# Side-chain changes in a minibinder for a Daphnia C1q domain-containing protein

A binding site spread across β-strands poses a chemical problem: a helical partner must cover its exposed rings and accommodate its charges, which would otherwise be solvated by water. The site here, on a C1q domain-containing protein from Daphnia, mixed tyrosines with a histidine and several acidic side chains.

Target sequence: MPSSCEDLWRVGHSLSGLYSVMGTAKVESVYCDFTKLPNDAGFQKWIGFVDVKSSPTYFHVQLDTSYNQTGIPIPFDVERLNIGEAMNLQSGKFTAPRTGIYSFTFNGLVEFNSDSYQYFYCGLYKNGNQLYGCHADKNGPEWEYEPFILQSTLPLQVGDQIWMEITEMSPGVVLDGNYFTHFSGLLLEEEKL

Starting binder, 63 residues: MTSAEALRRAKAEIRQIYREAGGKVPLPVLRAMLRVVEKYGPYMNKADRFEAFQLTHEFLEAS

A model of the two together, with the target as the first chain:
């Protein structure tokens, strides 16, 4: 099987268009522009959004069990989707399988249960550092549920680890289980060489 | 104290923590800032508490 537009051209293909080639590990779709020479820019192009789908990376995990620990990755215990197997529920960490642009969403409910001021602060962590945060708080009635959301789109290198962690919160605060708290992510666009 | 006064004090303490850290926000510094919000939170209305958290986020992203 040809491995490039140049290989296709050498065996006699002359019509510009979509072709299948053998990439490093799998068959890939490319656009070949045979109006150009092999060393010209644009002679071979990966298929844009379709190329991302050729090696999909998607996950969606949830909490069934309510959670109240700070300082460690949240141990999501429900797996709805884990295409590409990049989300590890035991560690609570996503490991980027490819360099590219990723989207992450963390949302759910926080249960407040004191008539004192209470707060909840969570973060998206990359390789041990918090990059982004989200929060909820209340000062009022004894019992209250508050929603929260964090959405982020960011570039990652292969091997980067992403997780959600409760950075800090008041005593007694609970991150709600019962399938209301979600963490999901996907590879939007893979870096091309 | 009033909500406005509590917010002013919270922001002043958060800014001082940021300056003393040299404009960096490693995890211990972030936690120190969040504890300032907790300290003044009982005296602030919801909008002012949000503004205090917003300042913490701004410093985190700037570092």
């Amino acid at each position: 099987m040809p491995s490039s537009c140049e290989d296709l051209w050498r065996v006699g293909h002359s019509l510009s268009g979509l072709y299948s080639v053998m990439g490093t590990a799998k068959v890939e779709s490319v656009y070949c522009d045979f109006t150009k020479l092999p060393n010209d820019a644009g002679f071979q192009k990966w298929i844009g959004f379709v190329d991302v789908k050729s090696s999909p990376t998607y996950f969606h995990v949830q909490l069934d069990t309510s959670y109240n620990q700070t300082g460690i990755p949240i141990p999501f215990d429900v797996e709805r989707l884990n295409i590409g197997e990049a989300m590890n529920l035991q560690s609570g960490k996503f490991t980027a399988p490819r360099t590219g642009i990723y989207s992450f969403t963390f949302n759910g409910l926080v249960e407040f249960n004191s008539d004192s001021y209470q707060y909840f602060y969570c973060g998206l962590y990359k390789n041990g550092n918090q990059l982004y945060g989200c929060h909820a708080d209340k000062n009022g009635p004894e019992w209250e549920y508050e929603p929260f959301i964090l959405q982020s789109t960011l570039p990652l290198q292969v091997g980067d680890q992403i997780w959600m962690e409760i950075t800090e919160m008041s005593p007694g605060v609970v991150l709600d289980g019962n399938y209301f708290t979600h963490f999901s992510g996907l590879l939007l666009e893979e870096e091309k060489l | 104290m009033t909500s406005a006064e509590a917010l002013r004090r919270a922001k002043a303490e958060i800014r001082q923590i940021y300056r003393e850290a040299g404009g960096k926000v490693p995890l211990p510094v972030l936690r120190a800032m969040l504890r300032v919000v907790e300290k003044y939170g009982p005296y602030m209305n919801k909008a002012d508490r949000f503004e205090a958290f917003q300042l913490t986020h701004e410093f985190l992203e700037a570092s």

Every structure and binding outcome below was computed, and none was measured. Each variant was built on the incumbent, the best design so far, and compared with it. Mutations were always in the binder, and residues numbered above 100 belong to the target. The starting design had no reliable modelled placement on the target.

## 1. Glu38Lys

This mutation reversed a charge on helix 2, where Glu38 had no assignable contacts. All told, the Glu38Lys variant was predicted to bind the target about as well as the starting design. Its placement remained uncertain, and the mutation was not kept.

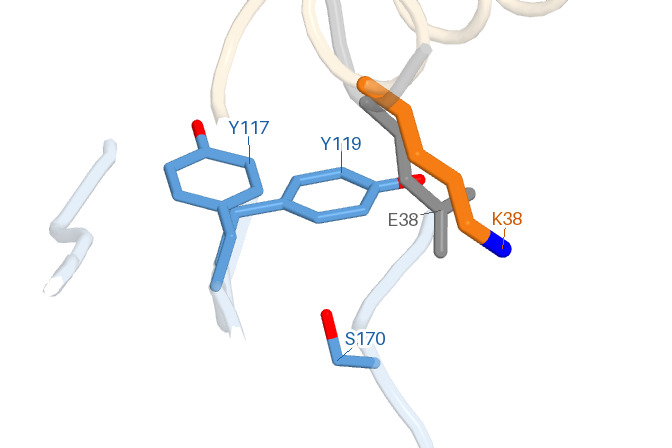
Glu38Lys near target Tyr117, Tyr119 and Ser170, with the old side chain in gray, the new one in orange and target residues in blue. These views use one predicted model apiece and draw its polar contacts as dashes; the text goes by what most predictions agree on, which may be fewer bonds.

## 2. Arg49Lys

Arg49 on helix 3, also without known partners, exchanged its guanidinium group for an amine. Edited this way, the binder was expected to bind less strongly. Neither design docked convincingly, so contacts could not explain the difference. Arginine stayed.

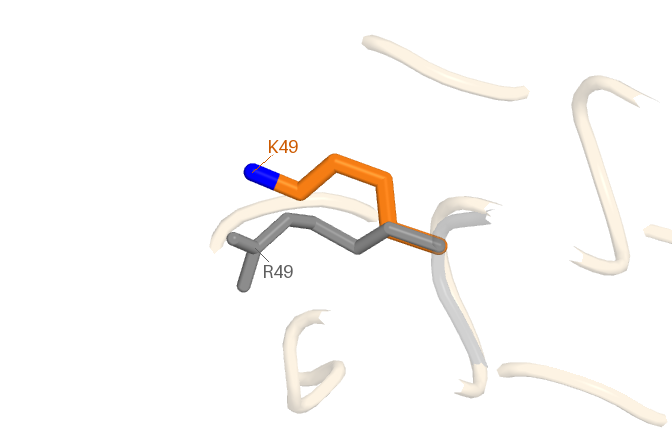
Arg49Lys, with the old binder laid onto the new pose and no target residue close enough to be drawn.

## 3. Pro42Thr

Pro42 on helix 2, whose contacts were likewise undefined, became a threonine with a hydroxyl and a free backbone NH. Checked in silico, Pro42Thr looked like a wash. No dependable pose emerged, and proline was retained.

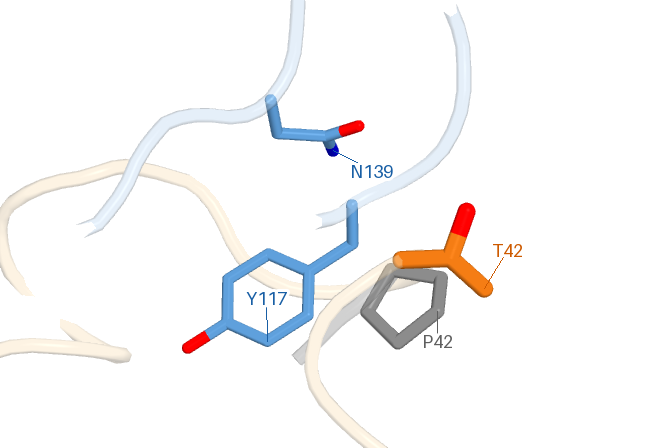
Pro42Thr beside target Tyr117 and Asn139.

## 4. Leu30Phe, Arg49Ile, Leu60Glu

This variant put a ring on helix 2, and on helix 3 it removed a positive charge and added a negative one. None of the old residues had established contacts. With these mutations, predicted affinity fell. The binder still lacked a trustworthy placement, leaving the cause unclear, and the starting design remained the incumbent.

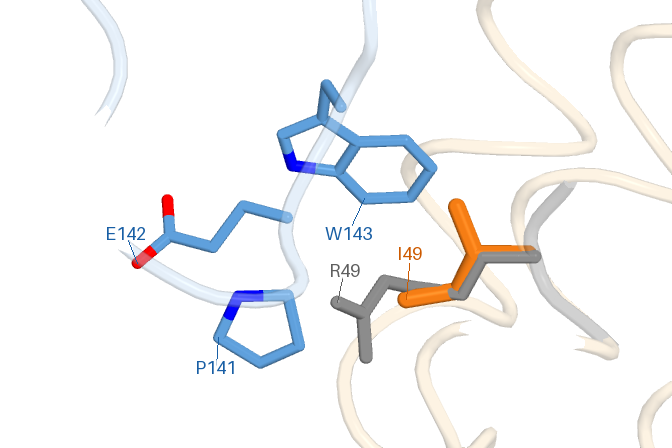
Arg49Ile with target Pro141, Glu142 and Trp143, the old binder laid onto the new pose.

## 5. Thr56Ile

Thr56 on helix 3, with no assignable partner, traded its hydroxyl for an ethyl group. The computation flagged Thr56Ile as a large possible affinity gain, and the variant became the incumbent.

The binder now took a defined pose, with helices 2 and 3 against the site. Ile56 itself only grazed target Tyr121, which seemed too little to explain the gain. Isoleucine is more hydrophobic than threonine and better suited to a helix, so it may have steadied the binding face.

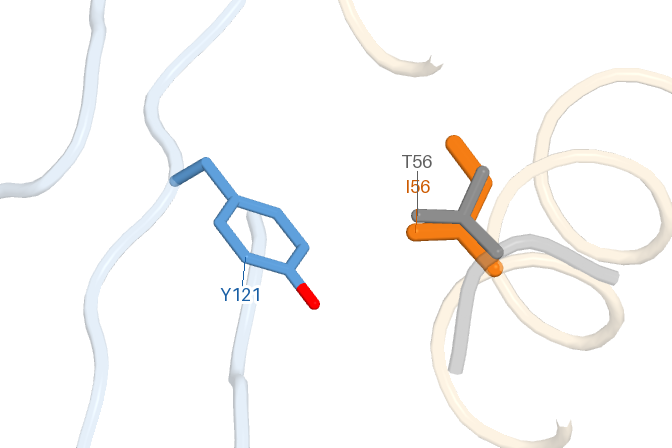
Thr56Ile next to target Tyr121.

## 6. Arg31Met, Glu38Ala, Ile56Lys

On helix 2, Arg31 had formed a salt bridge with target Glu168, and Glu38 had rested against Tyr119. Ile56 had brushed Tyr121. All told, this variant was predicted to bind far more weakly and was dropped.

The defined pose disappeared. Methionine could not replace the ion pair, alanine offered less surface, and lysine put a charge at a position that had benefited from hydrocarbon. Any of these could have contributed.

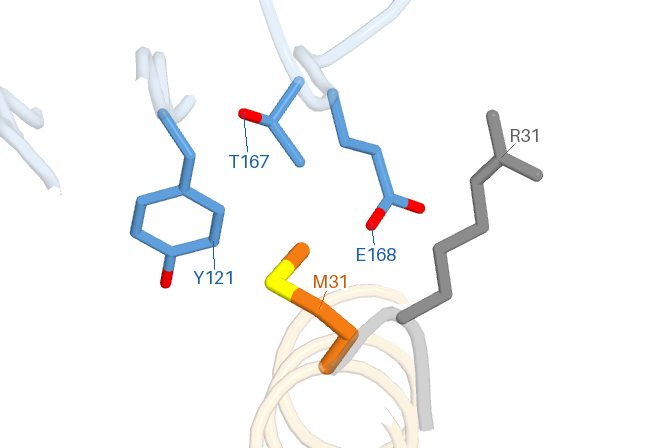
Arg31Met with target Tyr121, Thr167 and Glu168.

## 7. Leu30Ala, Met33Leu, Leu60Met

Leu30 had packed against target Tyr121 and Thr167, while Leu60 had covered Gln130, Leu131 and Tyr132. Met33, on helix 2, had no persistent target contact. With these edits, the binder was expected to bind much less strongly, so the incumbent stood.

The variant could not be placed reliably. Truncating Leu30 plausibly removed useful nonpolar surface, though the other mutations could also have disturbed packing.

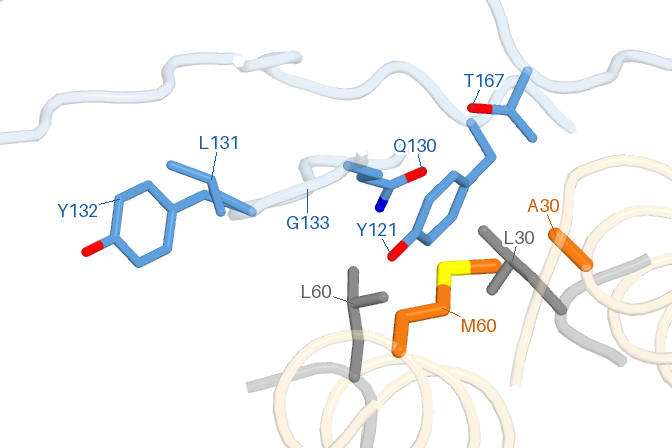
Leu60Met and Leu30Ala with target Tyr121, Gln130, Leu131, Tyr132, Gly133 and Thr167.

## 8. Arg31Glu, Glu38Gln, Arg49Ser

Arg31 had paired with target Glu168, and Glu38 had touched Tyr119. Arg49 had lain against Tyr117 and Asp137, forming a salt bridge with the latter. Checked in silico, the combination looked like a major downgrade and was discarded.

No credible pose survived. Losing the arginines, and placing an acid where it could repel Glu168, probably spoiled the charge match, but the individual effects were not separated.

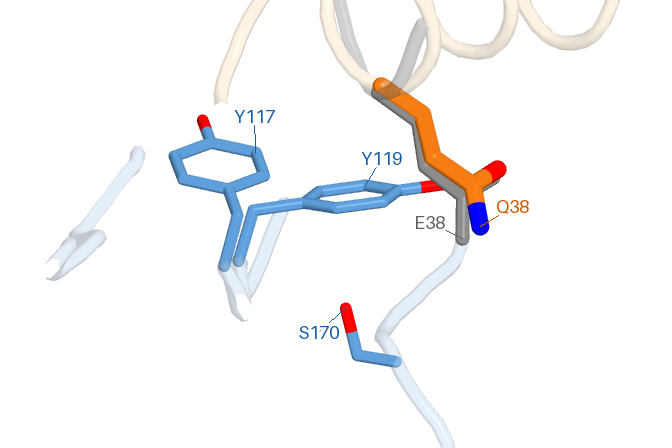
Glu38Gln with target Tyr117, Tyr119 and Ser170, the variant laid onto the earlier design's pose.

## 9. Ala21Ser, Leu30Ala, Glu61Arg

Ala21 on helix 1 had made no lasting target contact. Leu30 had met target Tyr121 and Thr167, and Glu61 on helix 3 had leaned on Tyr132. With these mutations, modelled affinity fell sharply, and none was kept.

Docking again became uncertain. Leu30Ala had also appeared in variant 7, which made it a suspect, although it was never tested alone.

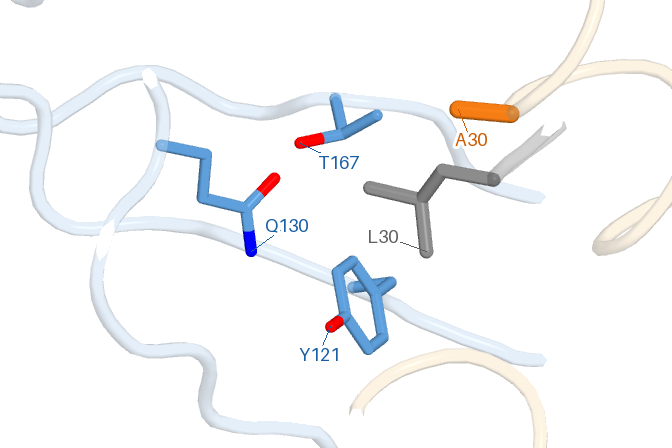
Leu30Ala with target Tyr121, Gln130 and Thr167.

## 10. Gly41Ser, Arg49Asn, Phe53Tyr

Gly41 on helix 2 had lightly touched target Tyr117 and Asn139, and Arg49 had engaged Tyr117 and Asp137. Phe53 on helix 3 had nestled among Tyr119, Tyr121, His135 and Asp137. The prediction flagged a large possible affinity loss, and the incumbent was unchanged.

The variant had no well-defined pose. Asparagine could not supply a salt bridge, and the added hydroxyls at 41 and 53 might have crowded the interface.

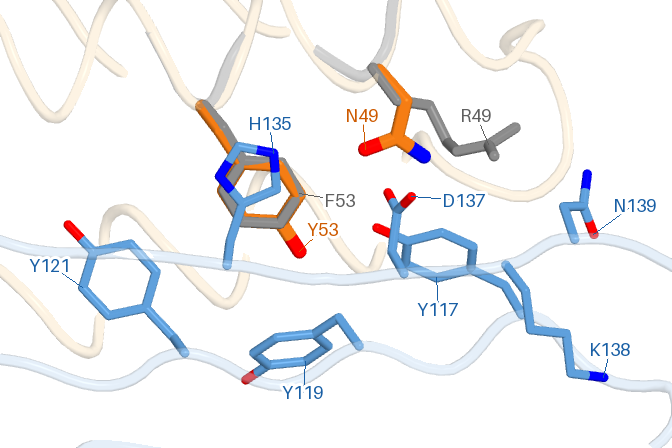
Phe53Tyr and Arg49Asn with target Tyr117, Tyr119, Tyr121, His135, Asp137, Lys138 and Asn139, the variant laid onto the earlier design's pose.

## 11. Asn45Ser, His57Asn, Glu58Asp

His57 on helix 3 had hydrogen-bonded to target Tyr121 and His135 and packed against Tyr121, Gly133 and Cys134. Neither Asn45, in a loop, nor the helix 3 residue Glu58 had consistently touched the target. All told, this variant was predicted to bind more strongly, and all its mutations were carried forward.

Asn57 kept the hydrogen bond to Tyr121 and the packing against Tyr121 and Gly133, but lost His135 and Cys134. Ser45 and Asp58 stayed clear of the target. The contacts therefore did not explain the gain. A smaller residue at 57 may have fitted more easily, or the other changes may have acted within the binder.

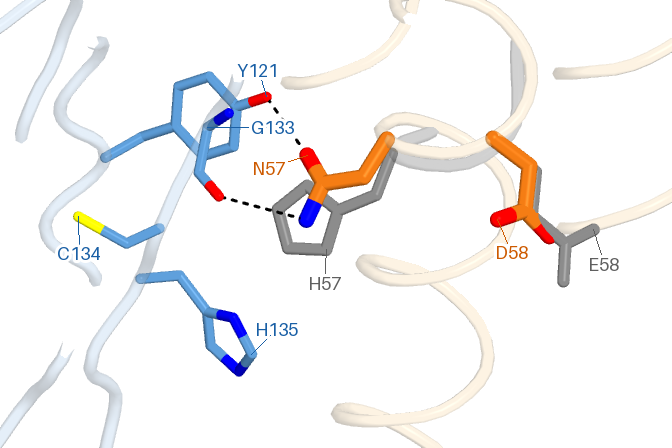
His57Asn and Glu58Asp with target Tyr121, Gly133, Cys134 and His135.

## 12. Met33Phe

Met33, which had no regular partner on the target, became aromatic. So edited, the binder was expected to bind about as strongly as before. Phe33 made no sustained target contact either, which probably explained the indifference. Methionine stayed.

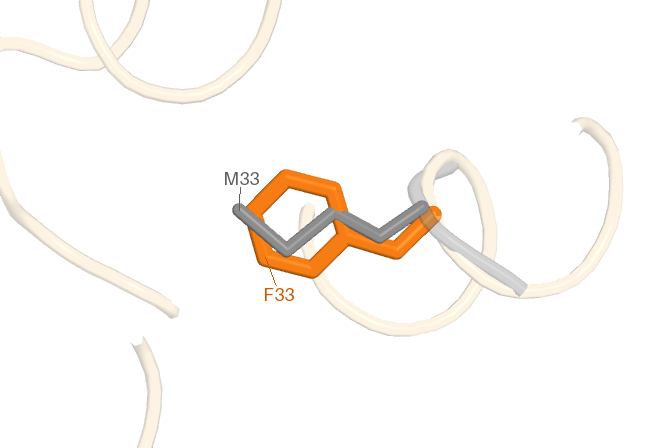
Met33Phe, with no target residue close enough to be drawn.

## 13. Leu34Val, Glu38Ala, Arg49Glu

Leu34 on helix 2 had packed against target Tyr119, Tyr121 and Glu168. Glu38 had contacted Tyr119, and Arg49 had met Tyr117 and paired with Asp137. Checked in silico, this set looked like a severe downgrade and was not adopted.

The pose was lost. Shorter side chains probably covered the tyrosines less well, and Glu49 could have repelled Asp137, though neither effect was isolated.

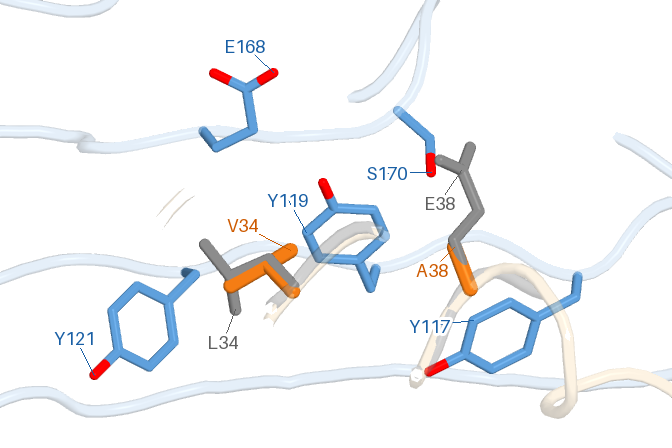
Leu34Val and Glu38Ala with target Tyr117, Tyr119, Tyr121, Glu168 and Ser170, the variant laid onto the earlier design's pose.

## 14. Lys39Glu, Phe50His, Asn57Asp

Lys39 on helix 2 had no stable target contact, while Phe50 on helix 3 had rested on target His135. Asn57 had hydrogen-bonded to Tyr121 and packed against it and Gly133. With these mutations, computed affinity stayed roughly where it was, and the incumbent remained.

Glu39 stayed off the target, and His50 still met His135. Asp57 kept the hydrogen bond but lost the packing. Preserving the ring contact and the hydrogen bond may have sufficed, although offsetting effects were possible.

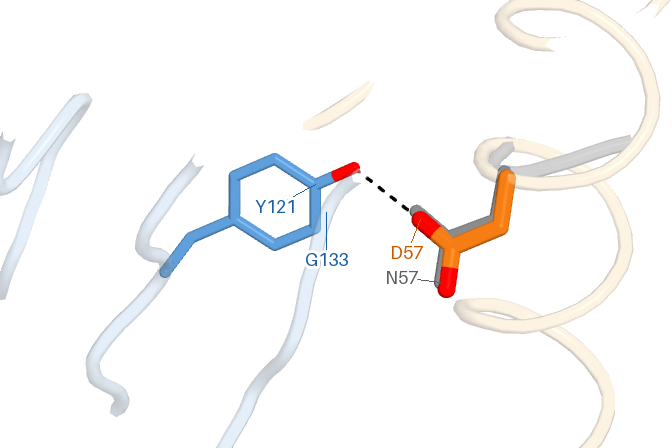
Asn57Asp with target Tyr121 and Gly133.

## 15. Arg49Lys

This mutation was revisited in a docked binder, where Arg49 had packed against target Tyr117 and Asp137 and formed a salt bridge with Asp137. The model flagged a possible affinity loss, and arginine was kept.

Lys49 retained those contacts and added a hydrogen bond to the backbone of target Lys138. Binder Lys46 gained contact with target Asn139, while the backbone hydrogen bond from binder Pro42 to Asn139 vanished. That loss may have mattered, but lysine had also fared worse in variant 2, without a defined pose. Arginine's broad, flat guanidinium may simply have suited this position better.

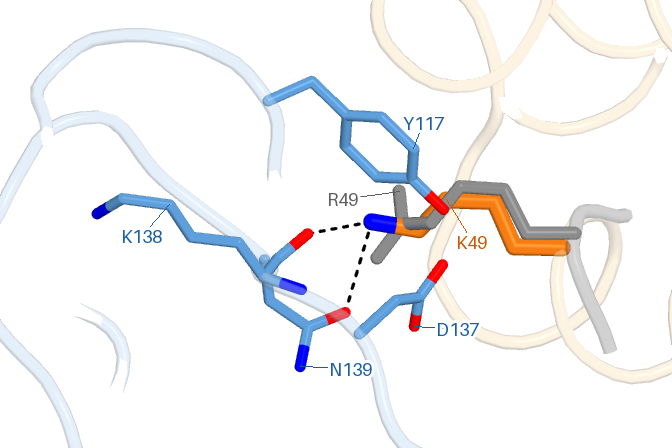
Arg49Lys with target Tyr117, Asp137, Lys138 and Asn139.

## What the predictions favored

Variant 11 was the best design overall, carrying Asn45Ser, Thr56Ile, His57Asn and Glu58Asp. It had a confidently modelled interface and was predicted to bind far better than the start.

Final binder: MTSAEALRRAKAEIRQIYREAGGKVPLPVLRAMLRVVEKYGPYMSKADRFEAFQLINDFLEAS

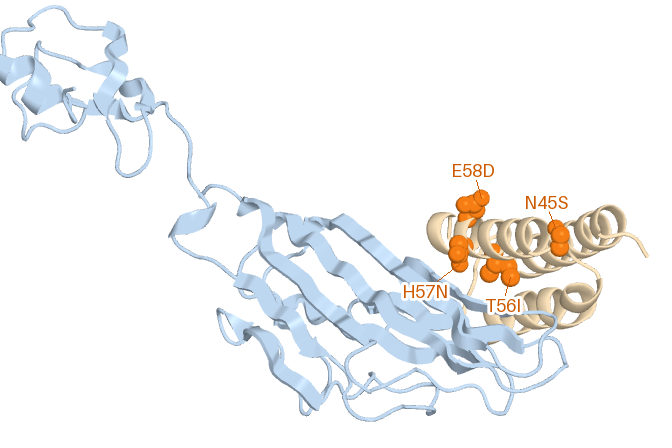
The final complex, with the target in pale blue, the binder in pale orange and side chains that differ from the start as orange spheres.

The predictions favored nonpolar cover for the target's strands: binder Leu30, Leu34 and Phe53 around target Tyr119 and Tyr121, and Leu60 over Gln130, Leu131 and Tyr132. Binder Glu38, Pro42 and Glu61 added packing against Tyr119, Tyr117 and Tyr132, respectively. Isoleucine at 56 was clearly preferred to threonine, despite its scant contact.

The target's acids were met by positive side chains, with binder Arg31 at Glu168, Lys46 at Glu146 and Arg49 at Asp137. Position 57 accommodated a small polar residue hydrogen-bonded to Tyr121, and position 50 a ring against His135.

The best-supported change to avoid was replacing Arg49, even with lysine. Shrinking Leu30, Leu34 or Glu38, removing the positive charge at 31, adding a hydroxyl to Phe53 and charging position 56 also looked risky, although each was tested only alongside other mutations.